The starting design is a 67-residue minibinder of four helices, and it has no settled placement on its target, an H(+)-transporting two-sector ATPase (possibly just one domain of it). All structures and binding effects described here are inferred by computation, not observed.

Target: MDPNIIGAEHYNVARGVQKILQDCKSLQDIIAILGMDELSEEDKLTVARARKIQRFLSQPFQVAEVFTGHAGKLVPLEETIKGFSKILQGEYDHLPEVAFYMVGPIEEVAAKAETLAKS

Starting design: SRLMRLVRRLKRAQEATHEGSYDRFADILDEFDSSDEILEALDEIIREQGLAASRLRFAVSVYLVNQ

Backbone model:
């Protein structure tokens, strides 16, 4: 994949996401044997961020189904890239993983987290 | 169209597991001569259709970054 075609920010964020997902995958064997409590705080943070990224990557199949009667959340690619970058940087470390599921732009995560706290 | 079929196949591969199984992309993407052509085609679909496919487009980028 050529960063000159997709842009440097796009390439760097994609590479960062790939790395954190790979790091999390490597840690899963340790977690399965020894449990989460045996991870360093840095590794716990890596796992937590990776889980949030996985949720945010899983743009809901409902968005495709929404073409039948509902417009999905139309998020420009640039905003999607910035959202992943913010997760990698730790801007959302304080929010629950479930808040990243089935949202539009990254800004909706905070609103969803507030809604979930009230229910 | 052929491009819409590509998007549907990629979305199904992405959603086949909740753990973000990017390995399923390999079979689909191997049908093309260049990964950059795939990304350009997805960009065109997003621009024309207004699809909420930017996460899928980015997910393909994550898969391709080491290819």
């Amino acid at each position: 994949m050529d960063p000159n075609i997709i842009g440097a920010e796009h390439y760097n964020v994609a590479r960062g996401v790939q790395k954190i997902l790979q790091d999390c995958k490597s840690l899963q064997d340790i977690i399965a044997i020894l449990g989460m409590d045996e991870l360093s705080e840095e590794d716990k943070l890596t796992v937590a961020r990776a889980r949030k990224i996985q949720r945010f990557l899983s743009q809901p199949f409902q968005v495709a189904e929404v073409f039948t009667g509902h417009a999905g959340k139309l998020v420009p690619l640039e905003e999607t890239i910035k959202g992943f970058s913010k997760i990698l940087q730790g801007e959302y470390d304080h929010l629950p993983e479930v808040a990243f599921y089935m949202v539009g732009p990254i800004e909706e995560v905070a609103a969803k987290a507030e809604t979930l706290a009230k229910s | 169209s052929r491009l819409m079929r590509l998007v549907r196949r990629l979305k199904r591969a992405q959603e086949a597991t909740h753990e973000g199984s990017y390995d399923r992309f390999a079979d689909i993407l191997d049908e093309f001569d260049s990964s950059d052509e795939i990304l350009e085609a997805l960009d065109e679909i997003i621009r024309e259709q207004g699809l909420a496919a930017s996460r899928l487009r980015f997910a393909v980028s994550v898969y391709l970054v080491n290819q």

Each round edits the template, the best binder so far. The first applies A52G to a binder loop, where alanine has no reliable contacts. The predicted change in binding is none. Removing the methyl group leaves the binder unplaced, and the template stays.

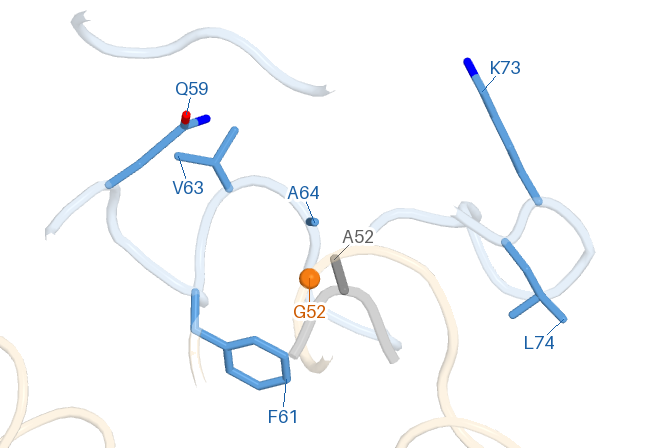
A52G near the target's Gln59 and Phe61, with the old side chain gray, the new one orange and target residues blue. The close-ups each come from a single predicted structure, whose polar contacts are dashed; the text follows the consensus of the predictions, so the two can differ.

Round 2 makes E15D in helix 1, at a glutamate with no established partner. With this edit, binding should persist about unchanged. The shorter acid brings no defined pose and is not kept.

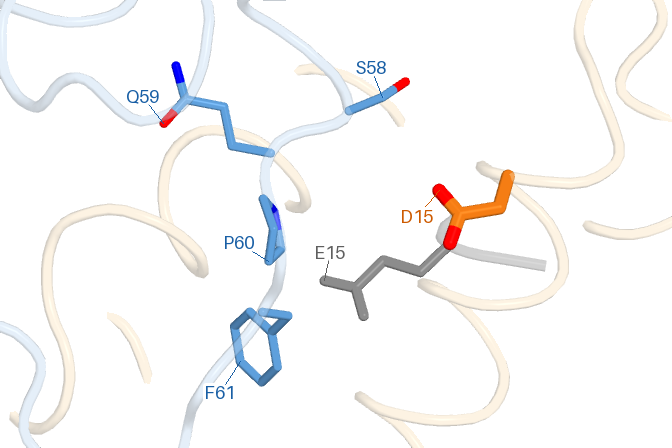
E15D beside the target's Ser58 to Phe61.

Round 3 combines K11L and E15Q in helix 1, D36E in helix 3 and L64R in helix 4, all at positions without dependable contacts. The predicted effect is neutral. The binder's Leu11 and Gln15 lie against the target's Phe61, its Arg64 grazes the target's Met1, and its Glu36 finds no steady partner. These contacts bring no evident advantage, so the template stays.

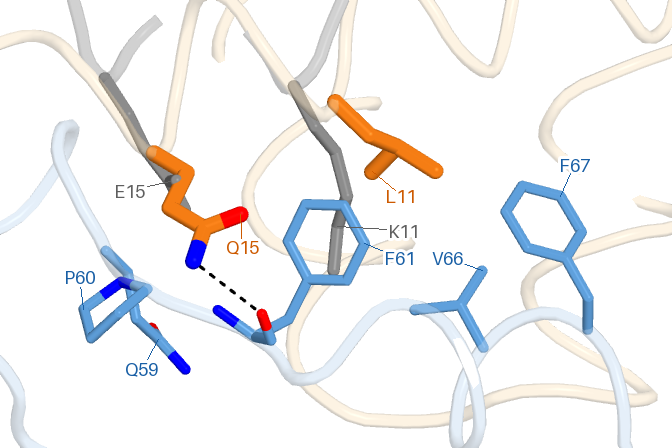
E15Q and K11L near the target's Pro60 and Phe61, with the old binder overlaid on the new pose.

Round 4 uses D36R to reverse the charge of an aspartate with no known partner. The variant is expected to bind on par with the template. Its placement remains uncertain, and it is set aside.

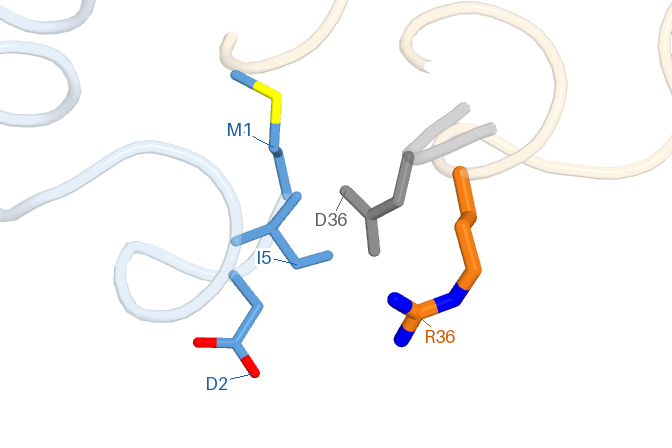
D36R near the target's Met1, Asp2 and Ile5.

Round 5 makes L39F in helix 3, A52H in the loop, and V62L and N66L in helix 4, again without known contacts. The computed verdict is a loss. No pose emerges to explain it, and the edits are dropped.

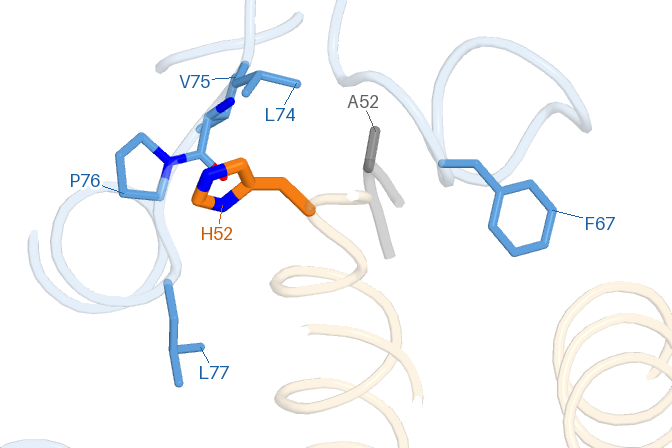
A52H near the target's Leu74 to Leu77, with the old binder overlaid on the new pose.

Round 6 brings Q14D and E19D in helix 1, E40Y in helix 3 and F58Y in helix 4, none replacing an established contact. Together they are a predicted setback. The binder is still unplaced, no one edit can be blamed, and the template stays.

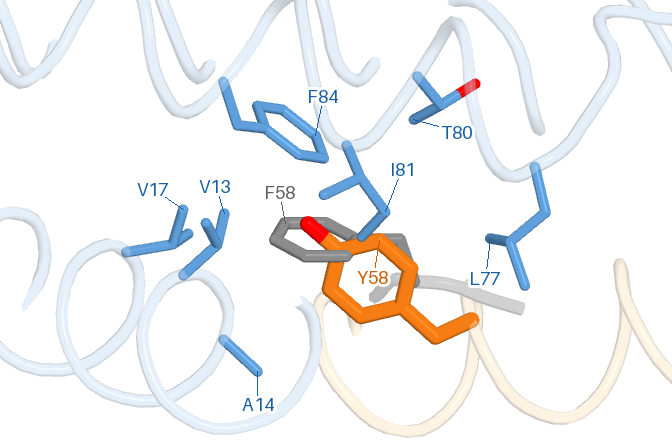
F58Y among the target's Val13, Val17, Ile81 and Phe84.

Round 7 makes H18N in helix 1, D23E in helix 2, and S54D and L64F in helix 4, where the old residues have no reliable partners. Predicted binding increases greatly, and this becomes the template. The binder now has a defined pose. Its Asn18 rests on the target's Ser58 and Met102 and hydrogen-bonds to the Gln59 backbone. Its Asp54 hydrogen-bonds to the target's Gln59 and Thr80 and lies against Val75. Its Phe64 makes a backbone hydrogen bond with the target's Met1, while its Glu23 has no steady contact. The polar bonds around Gln59 plausibly fix the placement, but the four edits share the credit.

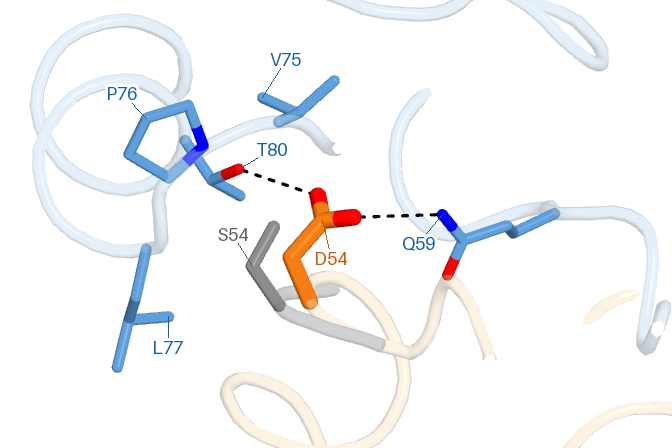
S54D beside the target's Gln59, Val75 and Thr80.

Round 8 applies A53V in helix 4, where alanine only brushes the target's Gln59. Binding should strengthen, and the edit joins the template. Valine reaches the target's Phe61, so a little more nonpolar surface against that ring may be the reason.

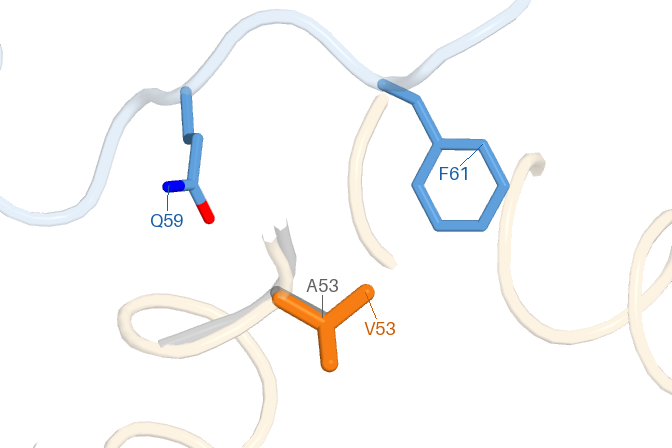
A53V with the target's Gln59 and Phe61.

Round 9 combines N18D, D54S, R55K and V62I. The binder's Asn18 and Asp54 both bond to the target's Gln59. Its Arg55 lies along the target's Phe56, Leu57, Gln59 and Phe84 and bonds to the backbones of Phe56, Val103 and Gly104. Its Val62 rests on the target's Ala14, Val17 and Gln18. The predicted effect is strongly negative, and the template stays. The defined pose disappears, perhaps because several polar anchors change at once, though no single cause is isolated.

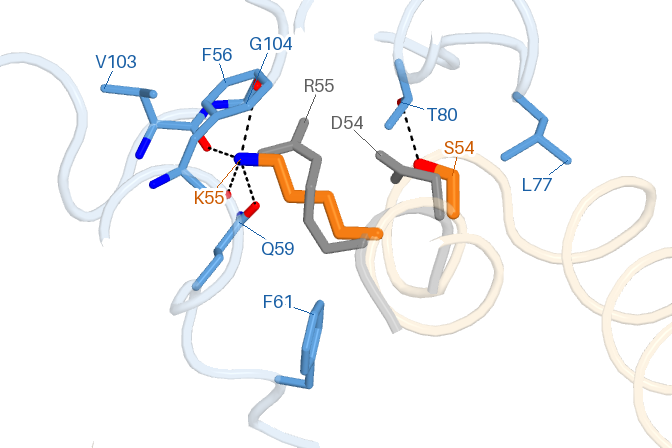
R55K and D54S near the target's Gln59, Thr80, Val103 and Gly104.

Round 10 makes G50D, L56F, F58D and S61A. The binder's Gly50, in the loop, grazes the target's Leu74, and its Leu56 grazes Gln59 and Phe61. Its Phe58 sits among the target's His10, Val13, Ala14, Val17, Ile81 and Phe84, and its Ser61 hydrogen-bonds to His10. The variant is expected to bind far more weakly and is dropped. Again the pose is lost. An acid in that hydrophobic pocket is the likeliest cause, but it is not tested alone.

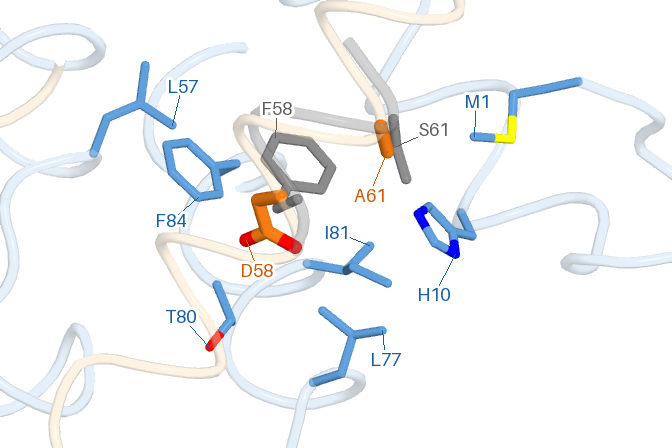
F58D and S61A near the target's His10, Ile81 and Phe84, with the variant overlaid on the earlier pose.

Round 11 tries R55Q, replacing the arginine that runs past the target's Phe56 and Phe84 to the backbone of Val103 and Gly104. The computed verdict is a large loss, so arginine stays. Glutamine still bonds to Val103 and Gly104 but loses both phenylalanines. Hydrogen bonding alone seems insufficient, and length or positive charge may matter too.

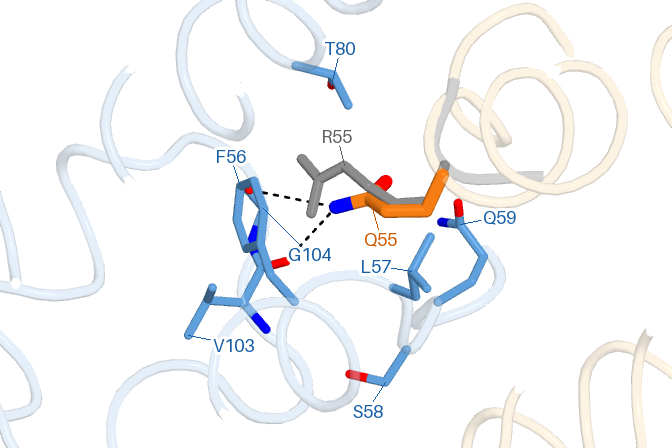
R55Q among the target's Phe56, Gln59, Val103 and Gly104.

Round 12 makes Y22K in helix 2, where tyrosine leans on the target's Gln54. It is a major predicted setback and is not kept. Lysine finds no steady contact, and the binder's Gln14 loses its hold on the target's Leu57, Gln59 and Phe61. The ring may help seat the neighbouring helix 1.

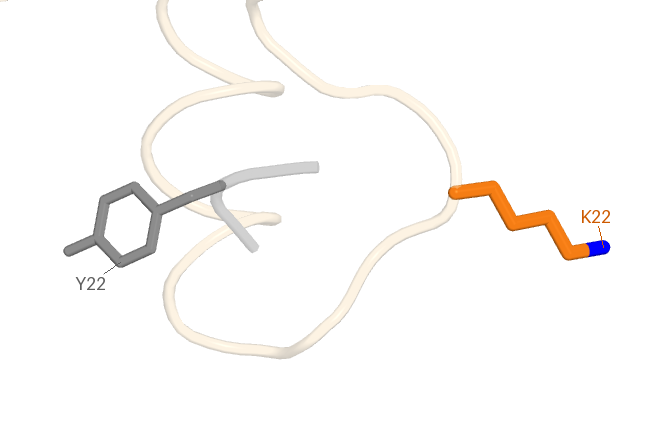
Y22K, with the old binder overlaid on the new pose and no target residue near enough to draw.

Round 13 applies R55K alone, at the arginine bonded to the target's Phe56, Val103 and Gly104 backbones. Predicted binding increases, and this becomes the template. Lysine keeps the bonds to Val103 and Gly104, packs against both Phe56 and Phe84, and adds Ser58. Nearby, the binder's Gly20 gains a backbone bond to the target's Arg55, and its Tyr22 moves onto the target's Leu21 and Leu57. A slimmer cation may fit better while still satisfying backbone carbonyls. R55K alone is thus unlikely to explain round 9.

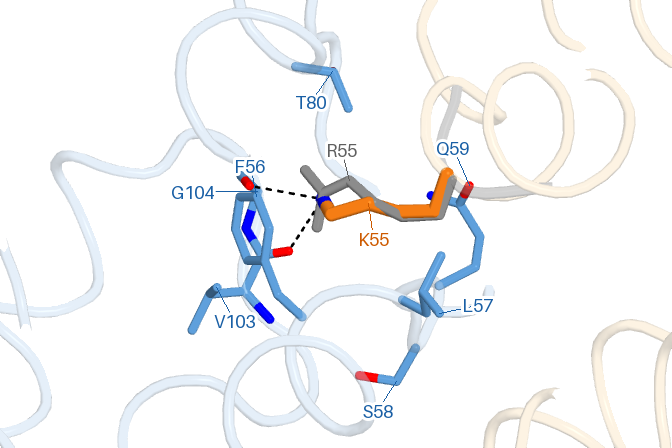
R55K among the target's Phe56, Ser58, Val103 and Gly104.

Round 14 makes F64D, at a phenylalanine that now has no steady target contact. Binding should weaken sharply, and the template stays. Aspartate only grazes the target's Met1, yet the pose shifts and the binder's Gly20, Tyr22 and Glu23 lose contacts. Direct contacts do not explain this; the acid may destabilize helix 4 or its packing within the binder.

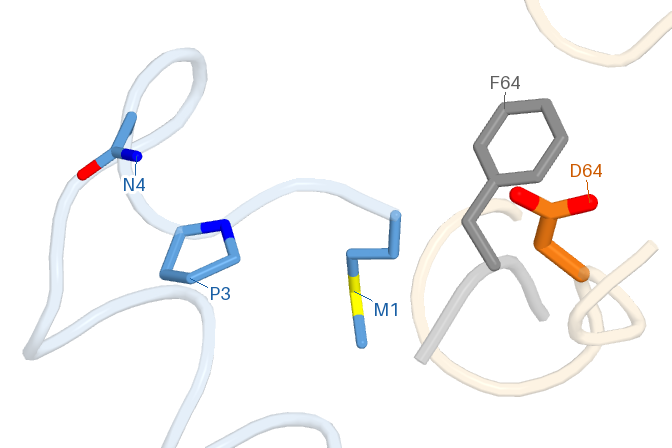
F64D near the target's Met1, Pro3 and Asn4.

Round 15 combines L39F, D43E, V53W and V62I. The two helix 3 residues have no steady target contact, the binder's Val53 now just brushes the target's Gln59, and its Val62 rests on Ala14, Val17 and Gln18. The predicted effect is strongly negative, and the set is dropped. The binder's Phe39 reaches the target's Met1, its Trp53 reaches Phe61, its Ile62 keeps valine's partners, and its Glu43 stays free. However, its Leu51 loses the target's Leu74 and Val75. Added bulk may displace that loop, though the responsible edit is unknown.

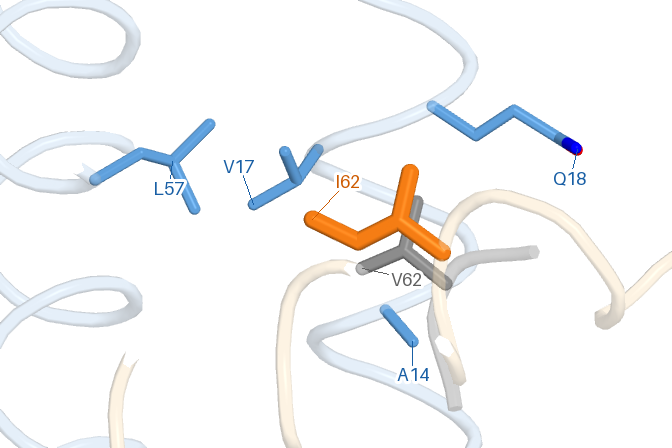
V62I against the target's Ala14, Val17 and Gln18.

Round 16 tries K55L, at the lysine that packs on the target's Phe56 and Phe84 and bonds to Gln59, Val103 and Gly104. The variant is expected to bind much more weakly, so lysine stays. Leucine retains most of the packing but loses Phe56 and all those hydrogen bonds. Taken with glutamine, this suggests the site needs both a long stem and a charged tip.

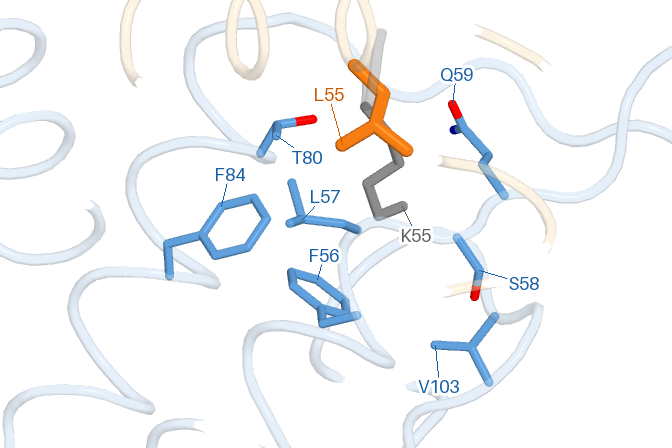
K55L among the target's Phe56, Leu57, Phe84 and Val103.

Round 17 makes T17F in helix 1, where threonine touches the target's Leu57. The computed verdict is a large loss, and the template stays. Phenylalanine also touches Leu57, but the binder's Gly20, Tyr22 and Glu23 lose contacts with the target's Arg55, Leu57 and Lys25. The ring probably wedges this edge apart.

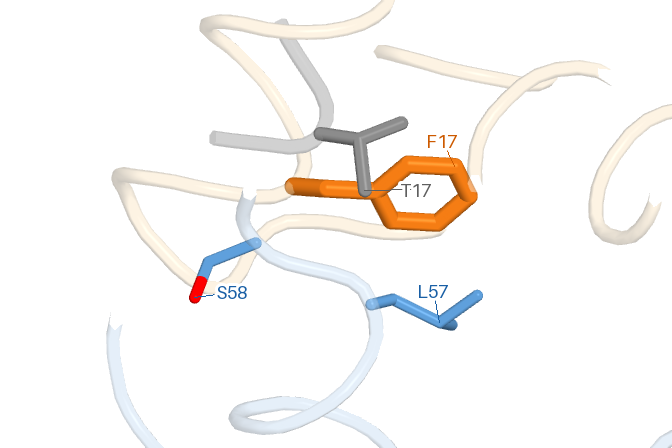
T17F beside the target's Leu57 and Ser58.

Round 18 applies D54F, replacing the aspartate that bonds to the target's Gln59 and Thr80 and rests on Val75. It is a severe predicted setback and is discarded. Phenylalanine lies on the target's Pro76 instead, and the pose shifts. A bulky ring apparently cannot replace this compact hydrogen-bond acceptor.

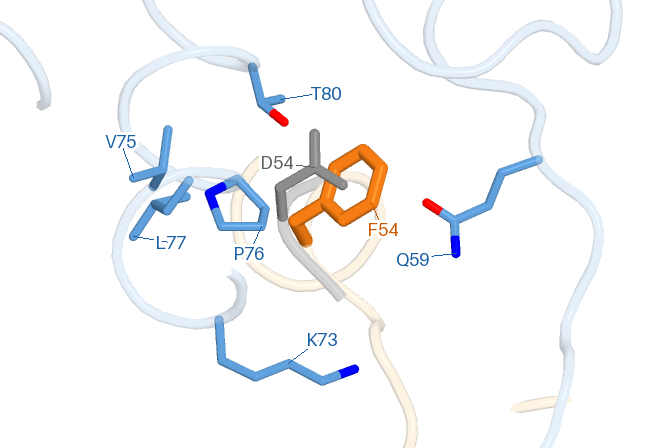
D54F near the target's Gln59, Pro76 and Thr80.

Round 19 makes F64L, restoring the starting residue where phenylalanine has no steady target contact. Predicted binding is essentially unchanged, and the template stays. Leucine touches the target's Met1 and forms a backbone bond with it. Since leucine is tolerated and aspartate is not, hydrophobic character seems to matter more than the ring.

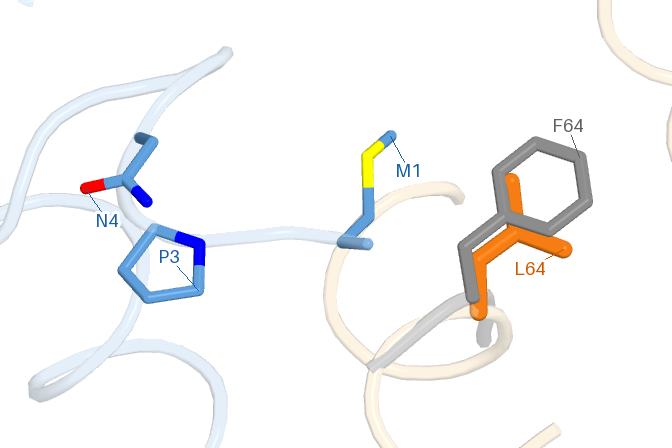
F64L near the target's Met1, Pro3 and Asn4.

The best design is the template from round 13, carrying H18N, D23E, A53V, S54D, R55K and L64F. It has a confidently modelled interface and is predicted to bind far better than the start.

Final design: SRLMRLVRRLKRAQEATNEGSYERFADILDEFDSSDEILEALDEIIREQGLAVDKLRFAVSVYFVNQ

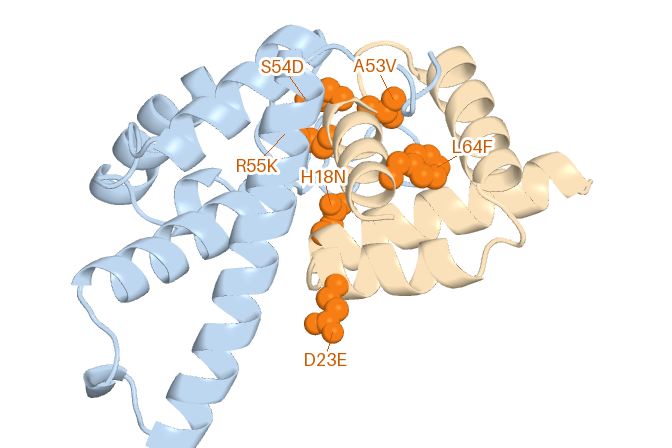
The final complex, with the target pale blue, the binder pale orange and the changed side chains as orange spheres.

The predictions favor an interface centred on the binder's helix 4. Position 54 suits a small hydrogen-bond acceptor, aspartate, facing the target's Gln59 and Thr80. Position 55 suits a long cation, lysine ahead of arginine, reaching the target's Val103 and Gly104 backbone. The binder's Phe58 fills the pocket lined by the target's Val13, Val17, Ile81 and Phe84, while its Val62 and Val65 cover the target helix around Ala14, though none of these three is tested alone.

Along the edge, the models favor a small residue at binder position 17, tyrosine at 22 against the target's Leu21 and Leu57, and asparagine at 18 bonding to the target's Gln59 backbone, the last supported only by grouped edits. Valine at 53 and a hydrophobic residue at 64 are also favored, despite little direct contact. The predictions argue against bulky rings at 17 or 54, glutamine or leucine at 55, lysine at 22, and an acid at 64 or, less certainly, at 58.